The target was a DUF2695 domain-containing protein from the bacterial family Intrasporangiaceae.

Target sequence: MSNVVHILTRRPLDERLGTSVRPGECLVCFLRRMVGAQACLGSFTWAEHYRLSRAPRAVALERRLRAEGATCDCEVPGRVWRLNGSLLVRDPASGALVEPDEPPRCSASRPTSTKPCDNWGLVRDLAL

Its site combined helices and neighboring loops, and the starting point against it was a 63-residue helical minibinder.

Starting sequence: HFGSDIRFESADEFVEFLEDLFSEFRNGHVSRELFVRVFESLFDYARRNGLEDEFFRVVRRFA

Co-folded model of the target and the binder:
């Protein structure tokens, strides 16, 4: 279909386990997907797996996530980053802005980056 | 929960997957915590499917 070869770190083990980081998938979208599919293991197991797969040099990732107030993978979406307001929907019962039932598609991140895609804003910056 | 859906069509496929797990861990592509979870799931599979001898043969090679 295309002359462009996308460079992927393909690991058959990850594919069989359902733990592959998708092409272009950002850290936060990956964490939400893995917690939804595989549950949170009470640690940063999925964040570390992302790092080993996509950004091995980002060795301080876990420390940085803890510094932002997260203690495990499931807390990262919500405590460190949250969906930008433009992606939220109005709950007709409460009138509050809430996350949509179906999560937004990941808008991609740079290779070797642990920064989220454009769907997410840092909670520290958005609370203002 | 994790890994309970893994199935293999033959003892050879099971052995190759278990060998791949050890190799990926040695190469730094799988964290210790993830390794332990997958290892436990594969041991449970081996017990359910009569593959204990194959399982321990691989483990002894990598121990």
């Amino acid at each position: 279909m295309s002359n462009v070869v996308h460079i992927l770190t393909r690991r058959p083990l990850d594919e069989r386990l359902g733990t592959s980081v998708r092409p272009g998938e950002c850290l936060v979208c990956f964490l939400r997907r893995m917690v939804g599919a595989q549950a949170c293991l009470g640690s940063f197991t999925w964040a570390e797996h992302y790092r080993l797969s996509r950004a091995p040099r980002a060795v301080a990732l876990e420390r940085r996530l803890r510094a932002e107030g997260a203690t495990c993978d499931c807390e990262v979406p919500g405590r460190v980053w949250r969906l930008n307001g433009s992606l939220l929907v109005r709950d007709p019962a409460s009138g509050a802005l809430v996350e949509p039932d179906e999560p937004p598609r990941c808008s991609a991140s740079r290779p070797t980056s642990t920064k989220p895609c454009d769907n997410w804003g840092l909670v520290r910056d958005l609370a203002l | 929960h994790f890994g309970s859906d893994i199935r293999f069509e033959s003892a050879d496929e099971f052995v190759e997957f278990l060998e791949d797990l050890f190799s990926e861990f040695r190469n730094g592509h799988v964290s210790r915590e993830l390794f332990v979870r997958v290892f436990e799931s594969l041991f449970d599979y081996a017990r359910r499917n009569g593959l204990e001898d194959e399982f321990f043969r691989v483990v002894r090679r990598f121990a």

One side of the target's site offered nonpolar L13 and L17 among the arginines R10, R11 and R16. The other included Q38, L41, S43, T45, W46 and H49. Every structure and binding outcome here was computed, and none was measured. Each mutant was built on the best design so far, and every swap was in the binder.

The first mutant combined F2→T and F17→D. Loop residue F2 had rested on target T19, Q38 and W46, and F17, in helix 1, on target L13, R16 and L17. The predicted grip was far looser than before. No reliable pose emerged, plausibly because two large nonpolar contacts had given way to small polar groups, though neither swap could be blamed alone.

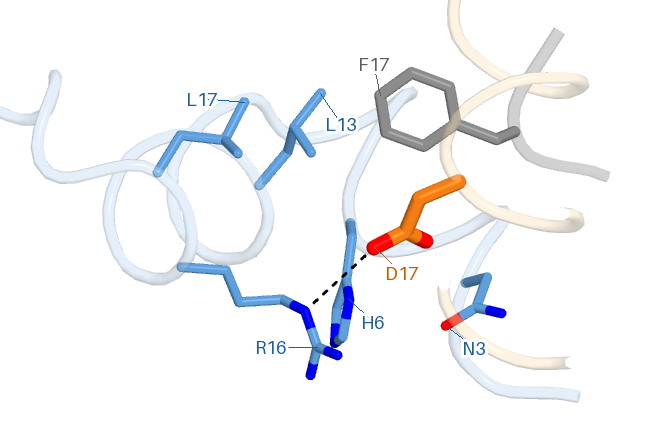
F17→D is shown near target L13, R16 and L17, with the old side chain gray, the new one orange and target residues blue. Each close-up shows one of several predicted models, with close polar atoms joined by dashes; the text counts only contacts that most of the models share.

Next came F2→H, G28→A and E33→K. F2 had lain against target T19, Q38 and W46, loop residue G28 had grazed target L52, and E33, in helix 2, had hydrogen-bonded to target S43 and T45. With these swaps, recognition was expected to deteriorate sharply. The binder could not be placed with confidence, leaving each swap's share unknown.

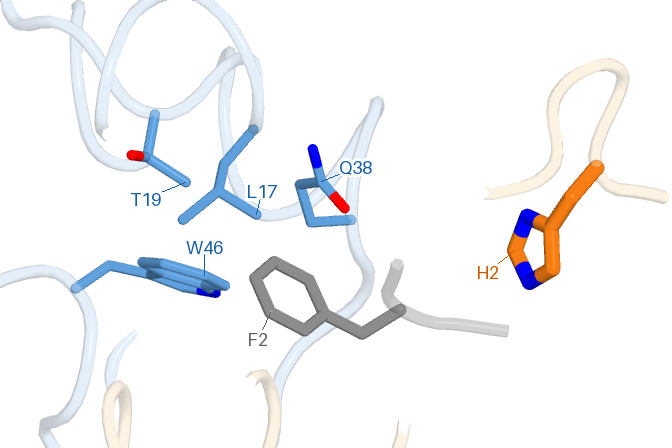
F2→H is shown near target T19, Q38 and W46, with the mutant laid onto the earlier pose.

F2→H was also paired with V38→P. F2 had touched target T19, Q38 and W46, and V38, in helix 2, target L17. The computed binding call was a large loss. The pose became uncertain. Proline lacks the backbone hydrogen that a helix uses and may have distorted helix 2, but the histidine could also have contributed.

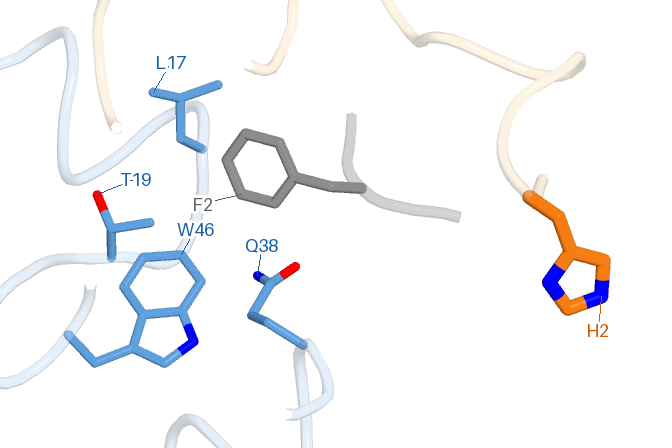
F2→H, overlaid on the earlier pose, appears beside target L17, T19, Q38 and W46.

H29→Q replaced a loop histidine that had leaned on target R11. This mutant's modelled grip was looser. Q29 only brushed target H49 and L52, and a new salt bridge from binder D20 to target R10 apparently did not make up for the change.

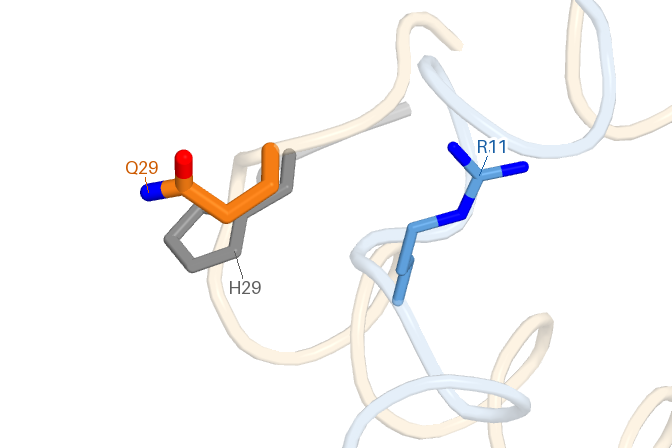
H29→Q is shown with target R11.

G3→L added a side chain at a loop position that had made no steady target contact. Recognition was predicted to deteriorate. L3 reached target L17, and binder D20 formed salt bridges with target R10 and R16. However, binder F2 left target T19, while binder R7 lost its backbone hydrogen bond to target R16 and binder F8 its packing there. Accommodating the leucine seemed to have shifted the loop at a cost.

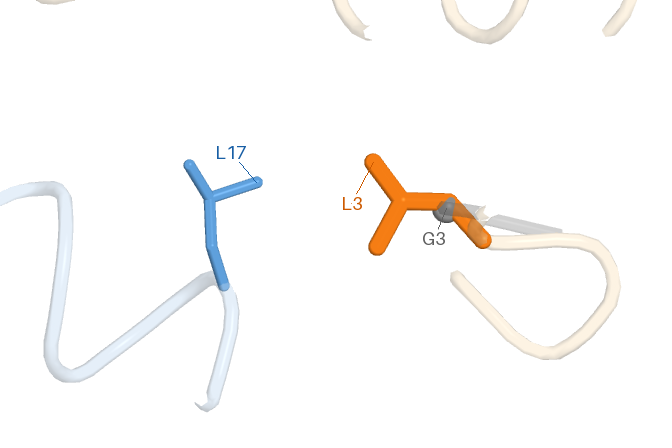
G3→L is shown with target L17.

F8→M and E33→P altered a loop residue that had rested on target R16 and the helix 2 glutamate bonded to target S43 and T45. The predicted binding call was a heavy loss. No dependable pose remained. Proline could not have reproduced the glutamate's hydrogen bonds, but its effect was inseparable from losing the F8 ring.

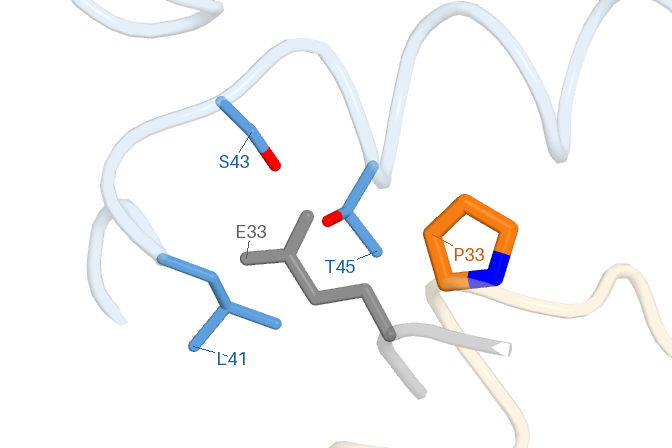
E33→P is shown near target L41, S43 and T45.

F17→Y added a single hydroxyl to the ring that had nestled against target L13, R16 and L17. The computed grip was much looser. The binder had no convincing placement, suggesting that this largely nonpolar patch lacked the room or a hydrogen-bond partner for the hydroxyl.

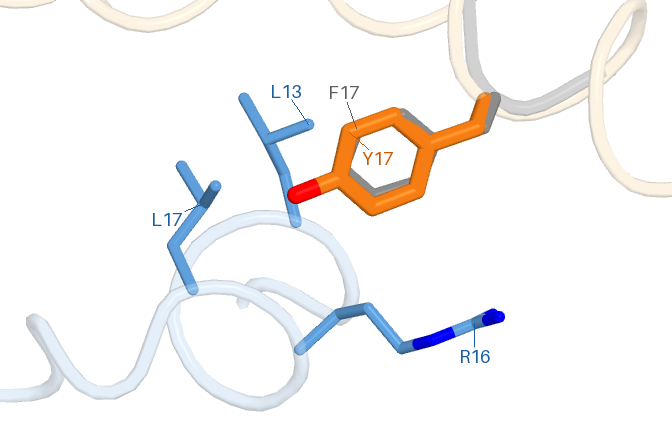
F17→Y, laid onto the earlier pose, appears with target L13, R16 and L17.

Another mutant combined G3→L, F17→L and E54→D. Binder F17 had covered target L13, R16 and L17, whereas G3 and the helix 3 residue E54 had no lasting contacts. Recognition was predicted to improve, and this became the best design so far.

Binder L17 kept the phenylalanine's partners, and D54 stayed off the interface. L3 met target L17 and made a backbone hydrogen bond to target Q38. Binder F2 traded target T19 for L41, and binder D20 paired with target R10 and R16, while binder R7 and F8 released that R16. Since G3→L alone had hurt, context evidently mattered. Perhaps the smaller residue at binder position 17 let the loop settle differently, though no mutant isolated that effect.

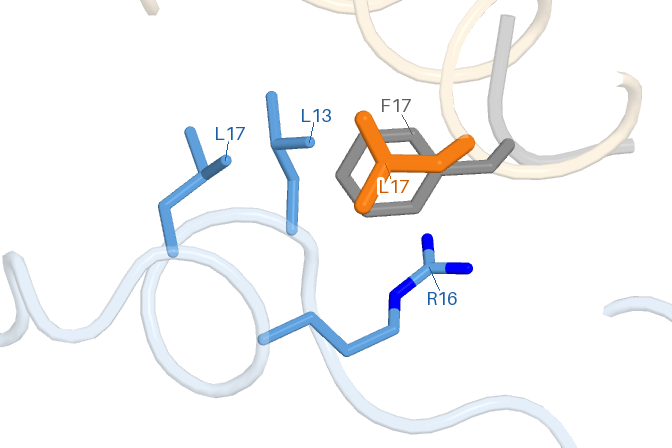
F17→L is shown against target L13, R16 and L17.

D5→H changed a loop aspartate with no steady partner on the target. The modelled binding call was a gain, and the swap was carried forward. H5 had no steady partner either, so the contacts did not explain the result.

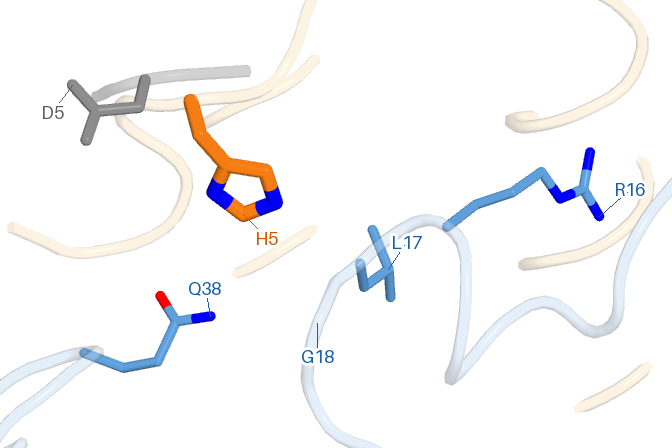
D5→H is shown with target R16, L17, G18 and Q38.

I6→W, D20→W and R37→I came together. Loop residue I6 had skimmed target R16 and L17, and D20, in helix 1, had bridged to target R10 and R16. R37, in helix 2, had lain on target L41 and hydrogen-bonded to its backbone. The predicted grip was far looser. No trustworthy pose was found, and both the lost polar bonds and the bulk of two tryptophans were possible causes.

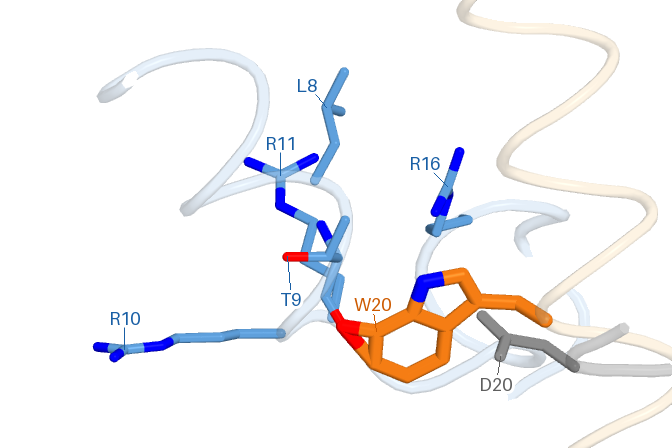
D20→W is shown near target R10, R11 and R16.

E24→D shortened a helix 1 side chain that had touched target L13. Recognition was expected to continue essentially unaltered, and the swap was not kept. D24 still reached the same leucine, so the extra methylene group appeared dispensable.

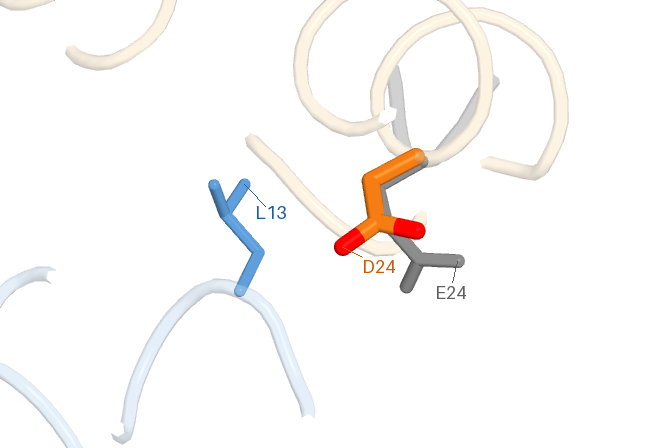
E24→D is shown beside target L13.

H29→K was paired with E33→R. By this stage H29 only grazed target H49 and L52, while E33 still hydrogen-bonded to target S43 and T45. The computed binding call was a gain, and both swaps entered the best design so far. K29 made no stable contact. R33 kept a hydrogen bond to target S43, lay along T45 and formed salt bridges with target E48 and E62. A long positive side chain reaching two acids offered a plausible explanation, although neither swap was tested alone.

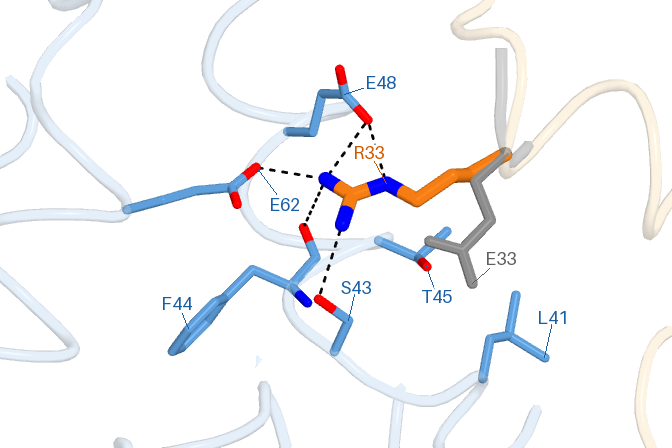
E33→R is shown among target S43, T45, E48 and E62.

L17→Y replaced the binder leucine that had sat against target L13, R16 and L17. The modelled grip was much looser than before. Y17 touched the same residues, but binder L3 lost its backbone bond to target Q38, and binder R33 came off target T45. Tyrosine had now fared badly here in two backgrounds, perhaps because accommodating its polar tip disturbed the wider interface.

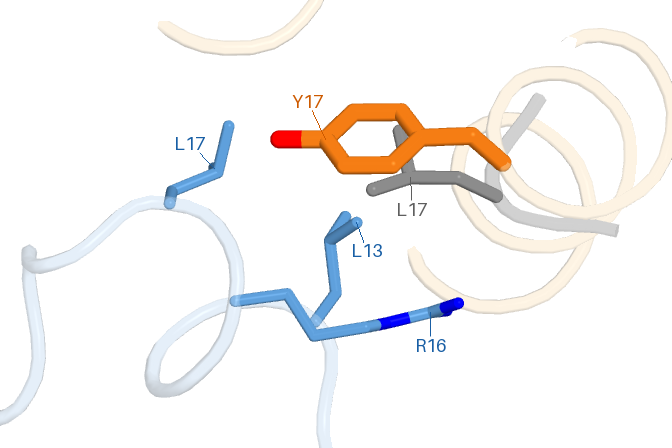
Binder L17→Y is shown against target L13, R16 and L17.

S23→R changed a helix 1 serine without a regular target contact. Recognition was predicted to stay about the same, and serine was retained. R23 came close to the likewise positive target R10, but flexible side chains in water may have softened the repulsion.

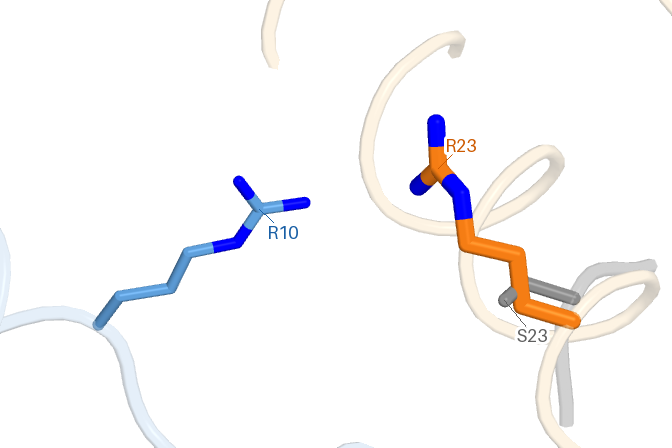
S23→R is shown with target R10.

V15→A in helix 1 and D53→R in helix 3 involved residues that had not steadily engaged the target. The predicted binding call was no appreciable change, and neither was adopted. The new residues also stayed clear of the target, which was consistent with the outcome.

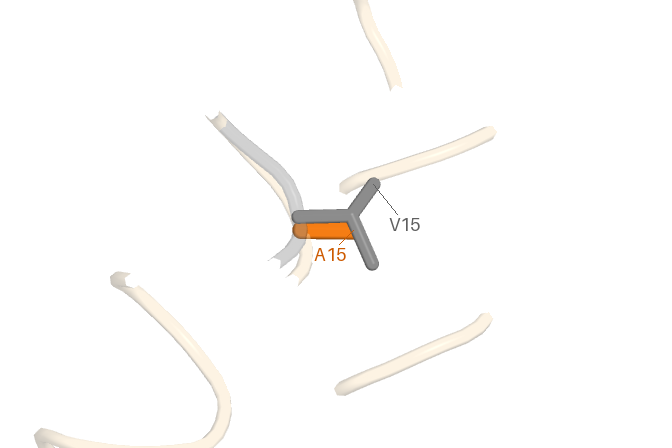
V15→A is shown with no target residue near enough to draw.

R7→S and V38→T changed a loop arginine, by now without a steady partner, and the valine resting on target L17. The computed grip was neither clearly tighter nor looser, so the best design so far stood. T38 preserved the contact, probably because threonine has much the same branched shape as valine.

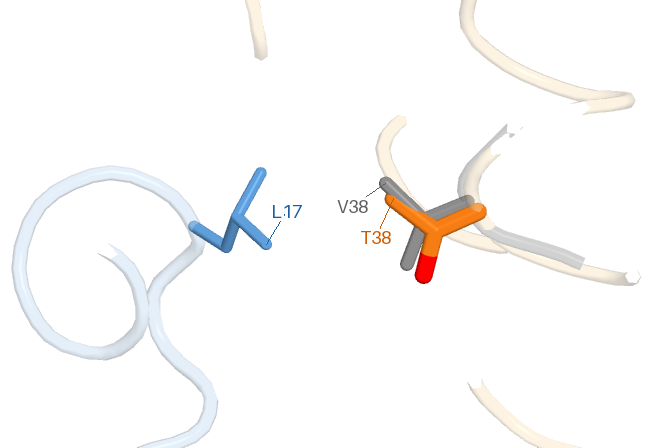
V38→T is shown beside target L17.

R37→Y replaced the arginine that had lain against target L41 and bonded to its backbone. Recognition was expected to deteriorate. Y37 kept the packing but not the hydrogen bond. Binder F2 moved from target L41 to T19, and binder L3 lost both target L17 and Q38, although binder I6 picked up that leucine. The arginine's bond may therefore have helped hold an arrangement that suited the binder's opening loop.

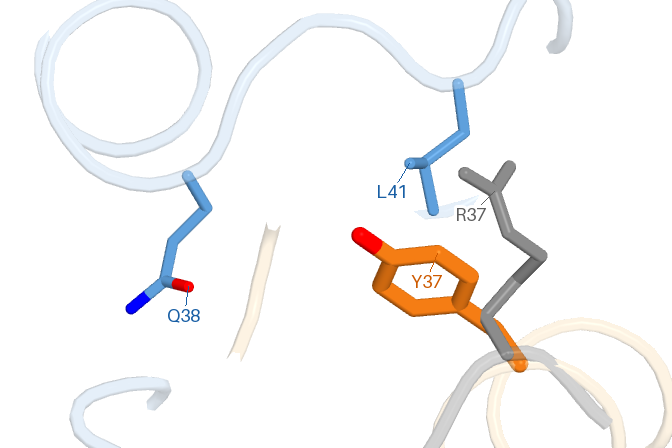
R37→Y is shown near target Q38 and L41.

S23→R and V38→T were then combined. S23 had lacked a steady contact, and V38 had touched target L17. The modelled binding call was essentially no change, and the pair was not carried forward. R23 again approached target R10 and T38 kept the valine's contact, so both seemed merely tolerated.

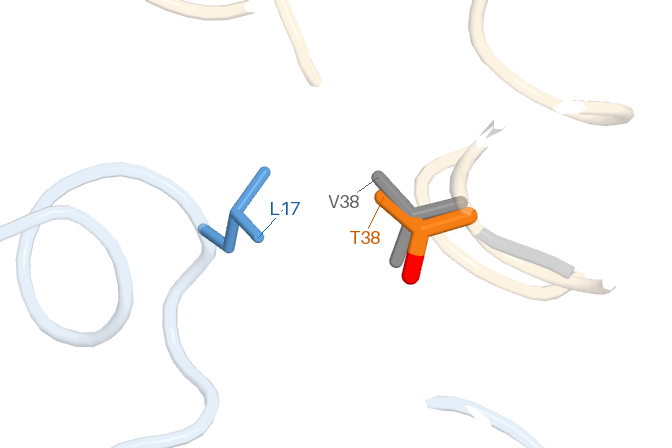
V38→T is shown in this mutant with target L17.

E16→I and E24→K replaced two helix 1 acids. E16 had packed against target R10 and formed a salt bridge with it, while E24 had touched target L13. The predicted grip was looser. K24 kept its contact, but I16 had no steady partner. Binder L3 lost its bond to target Q38, binder L17 left target L17, and binder D20 lost its bridge to target R16. New bonds from binder R7 and E13 to target R16, and from binder D20 to the backbone of target L13, apparently did not compensate. A less negative helix probably suited the target's arginines less well.

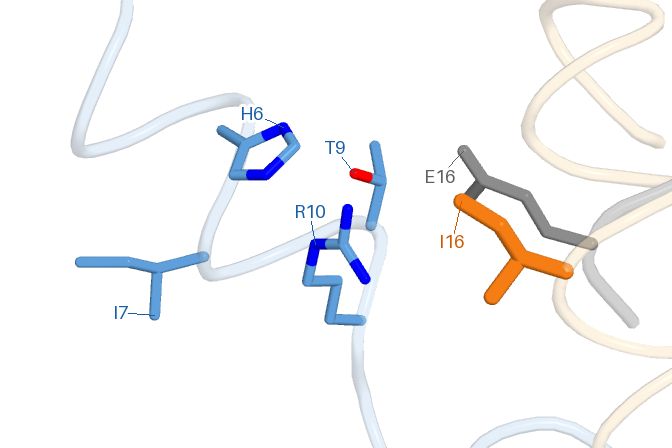
E16→I is shown near target H6, I7, T9 and R10.

The best design overall carried G3→L, D5→H, F17→L, H29→K, E33→R and E54→D. It had a confidently modelled interface and was predicted to bind far better than the start.

Final sequence: HFLSHIRFESADEFVELLEDLFSEFRNGKVSRRLFVRVFESLFDYARRNGLEDDFFRVVRRFA

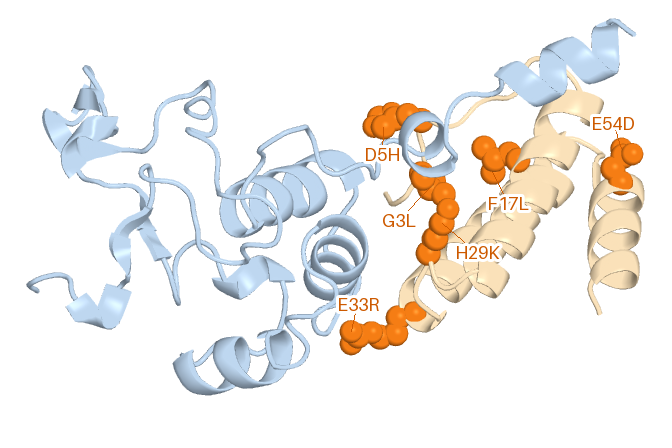
The whole final complex is shown with the target pale blue, the binder pale orange and the side chains that differ from the start as orange spheres.

The predictions favored a binder with nonpolar side chains on both sides of the site. Binder L17 covered target L13, R16 and L17, with binder L3 and V38 also meeting target L17. Binder F2 lay on target Q38, L41 and W46, and binder L34 on target T45, W46 and H49. Backbone hydrogen bonds tied binder F2 and L3 to target Q38, although leucine at position 3 was favored only in combination with other swaps.

Around this packing, the predictions favored complementary charges and hydrogen bonds. Acids at binder positions 16 and 20 faced target R10, with D20 also reaching target R16. Binder R33 paired with target E48 and E62, binder S31 bonded to that E48, and binder R37 held the backbone of target L41. Histidine was preferred at binder position 5 for no reason visible in the contacts, while aspartate at 24 and threonine at 38 were tolerated.

The clearest things to avoid in the binder, according to the predictions, were tyrosine at 17 or 37 and glutamine at 29. Prolines in helix 2, polar replacements for F2 and removal of the acids facing the target's arginines were also disfavored, though that evidence came only from mutants with several swaps.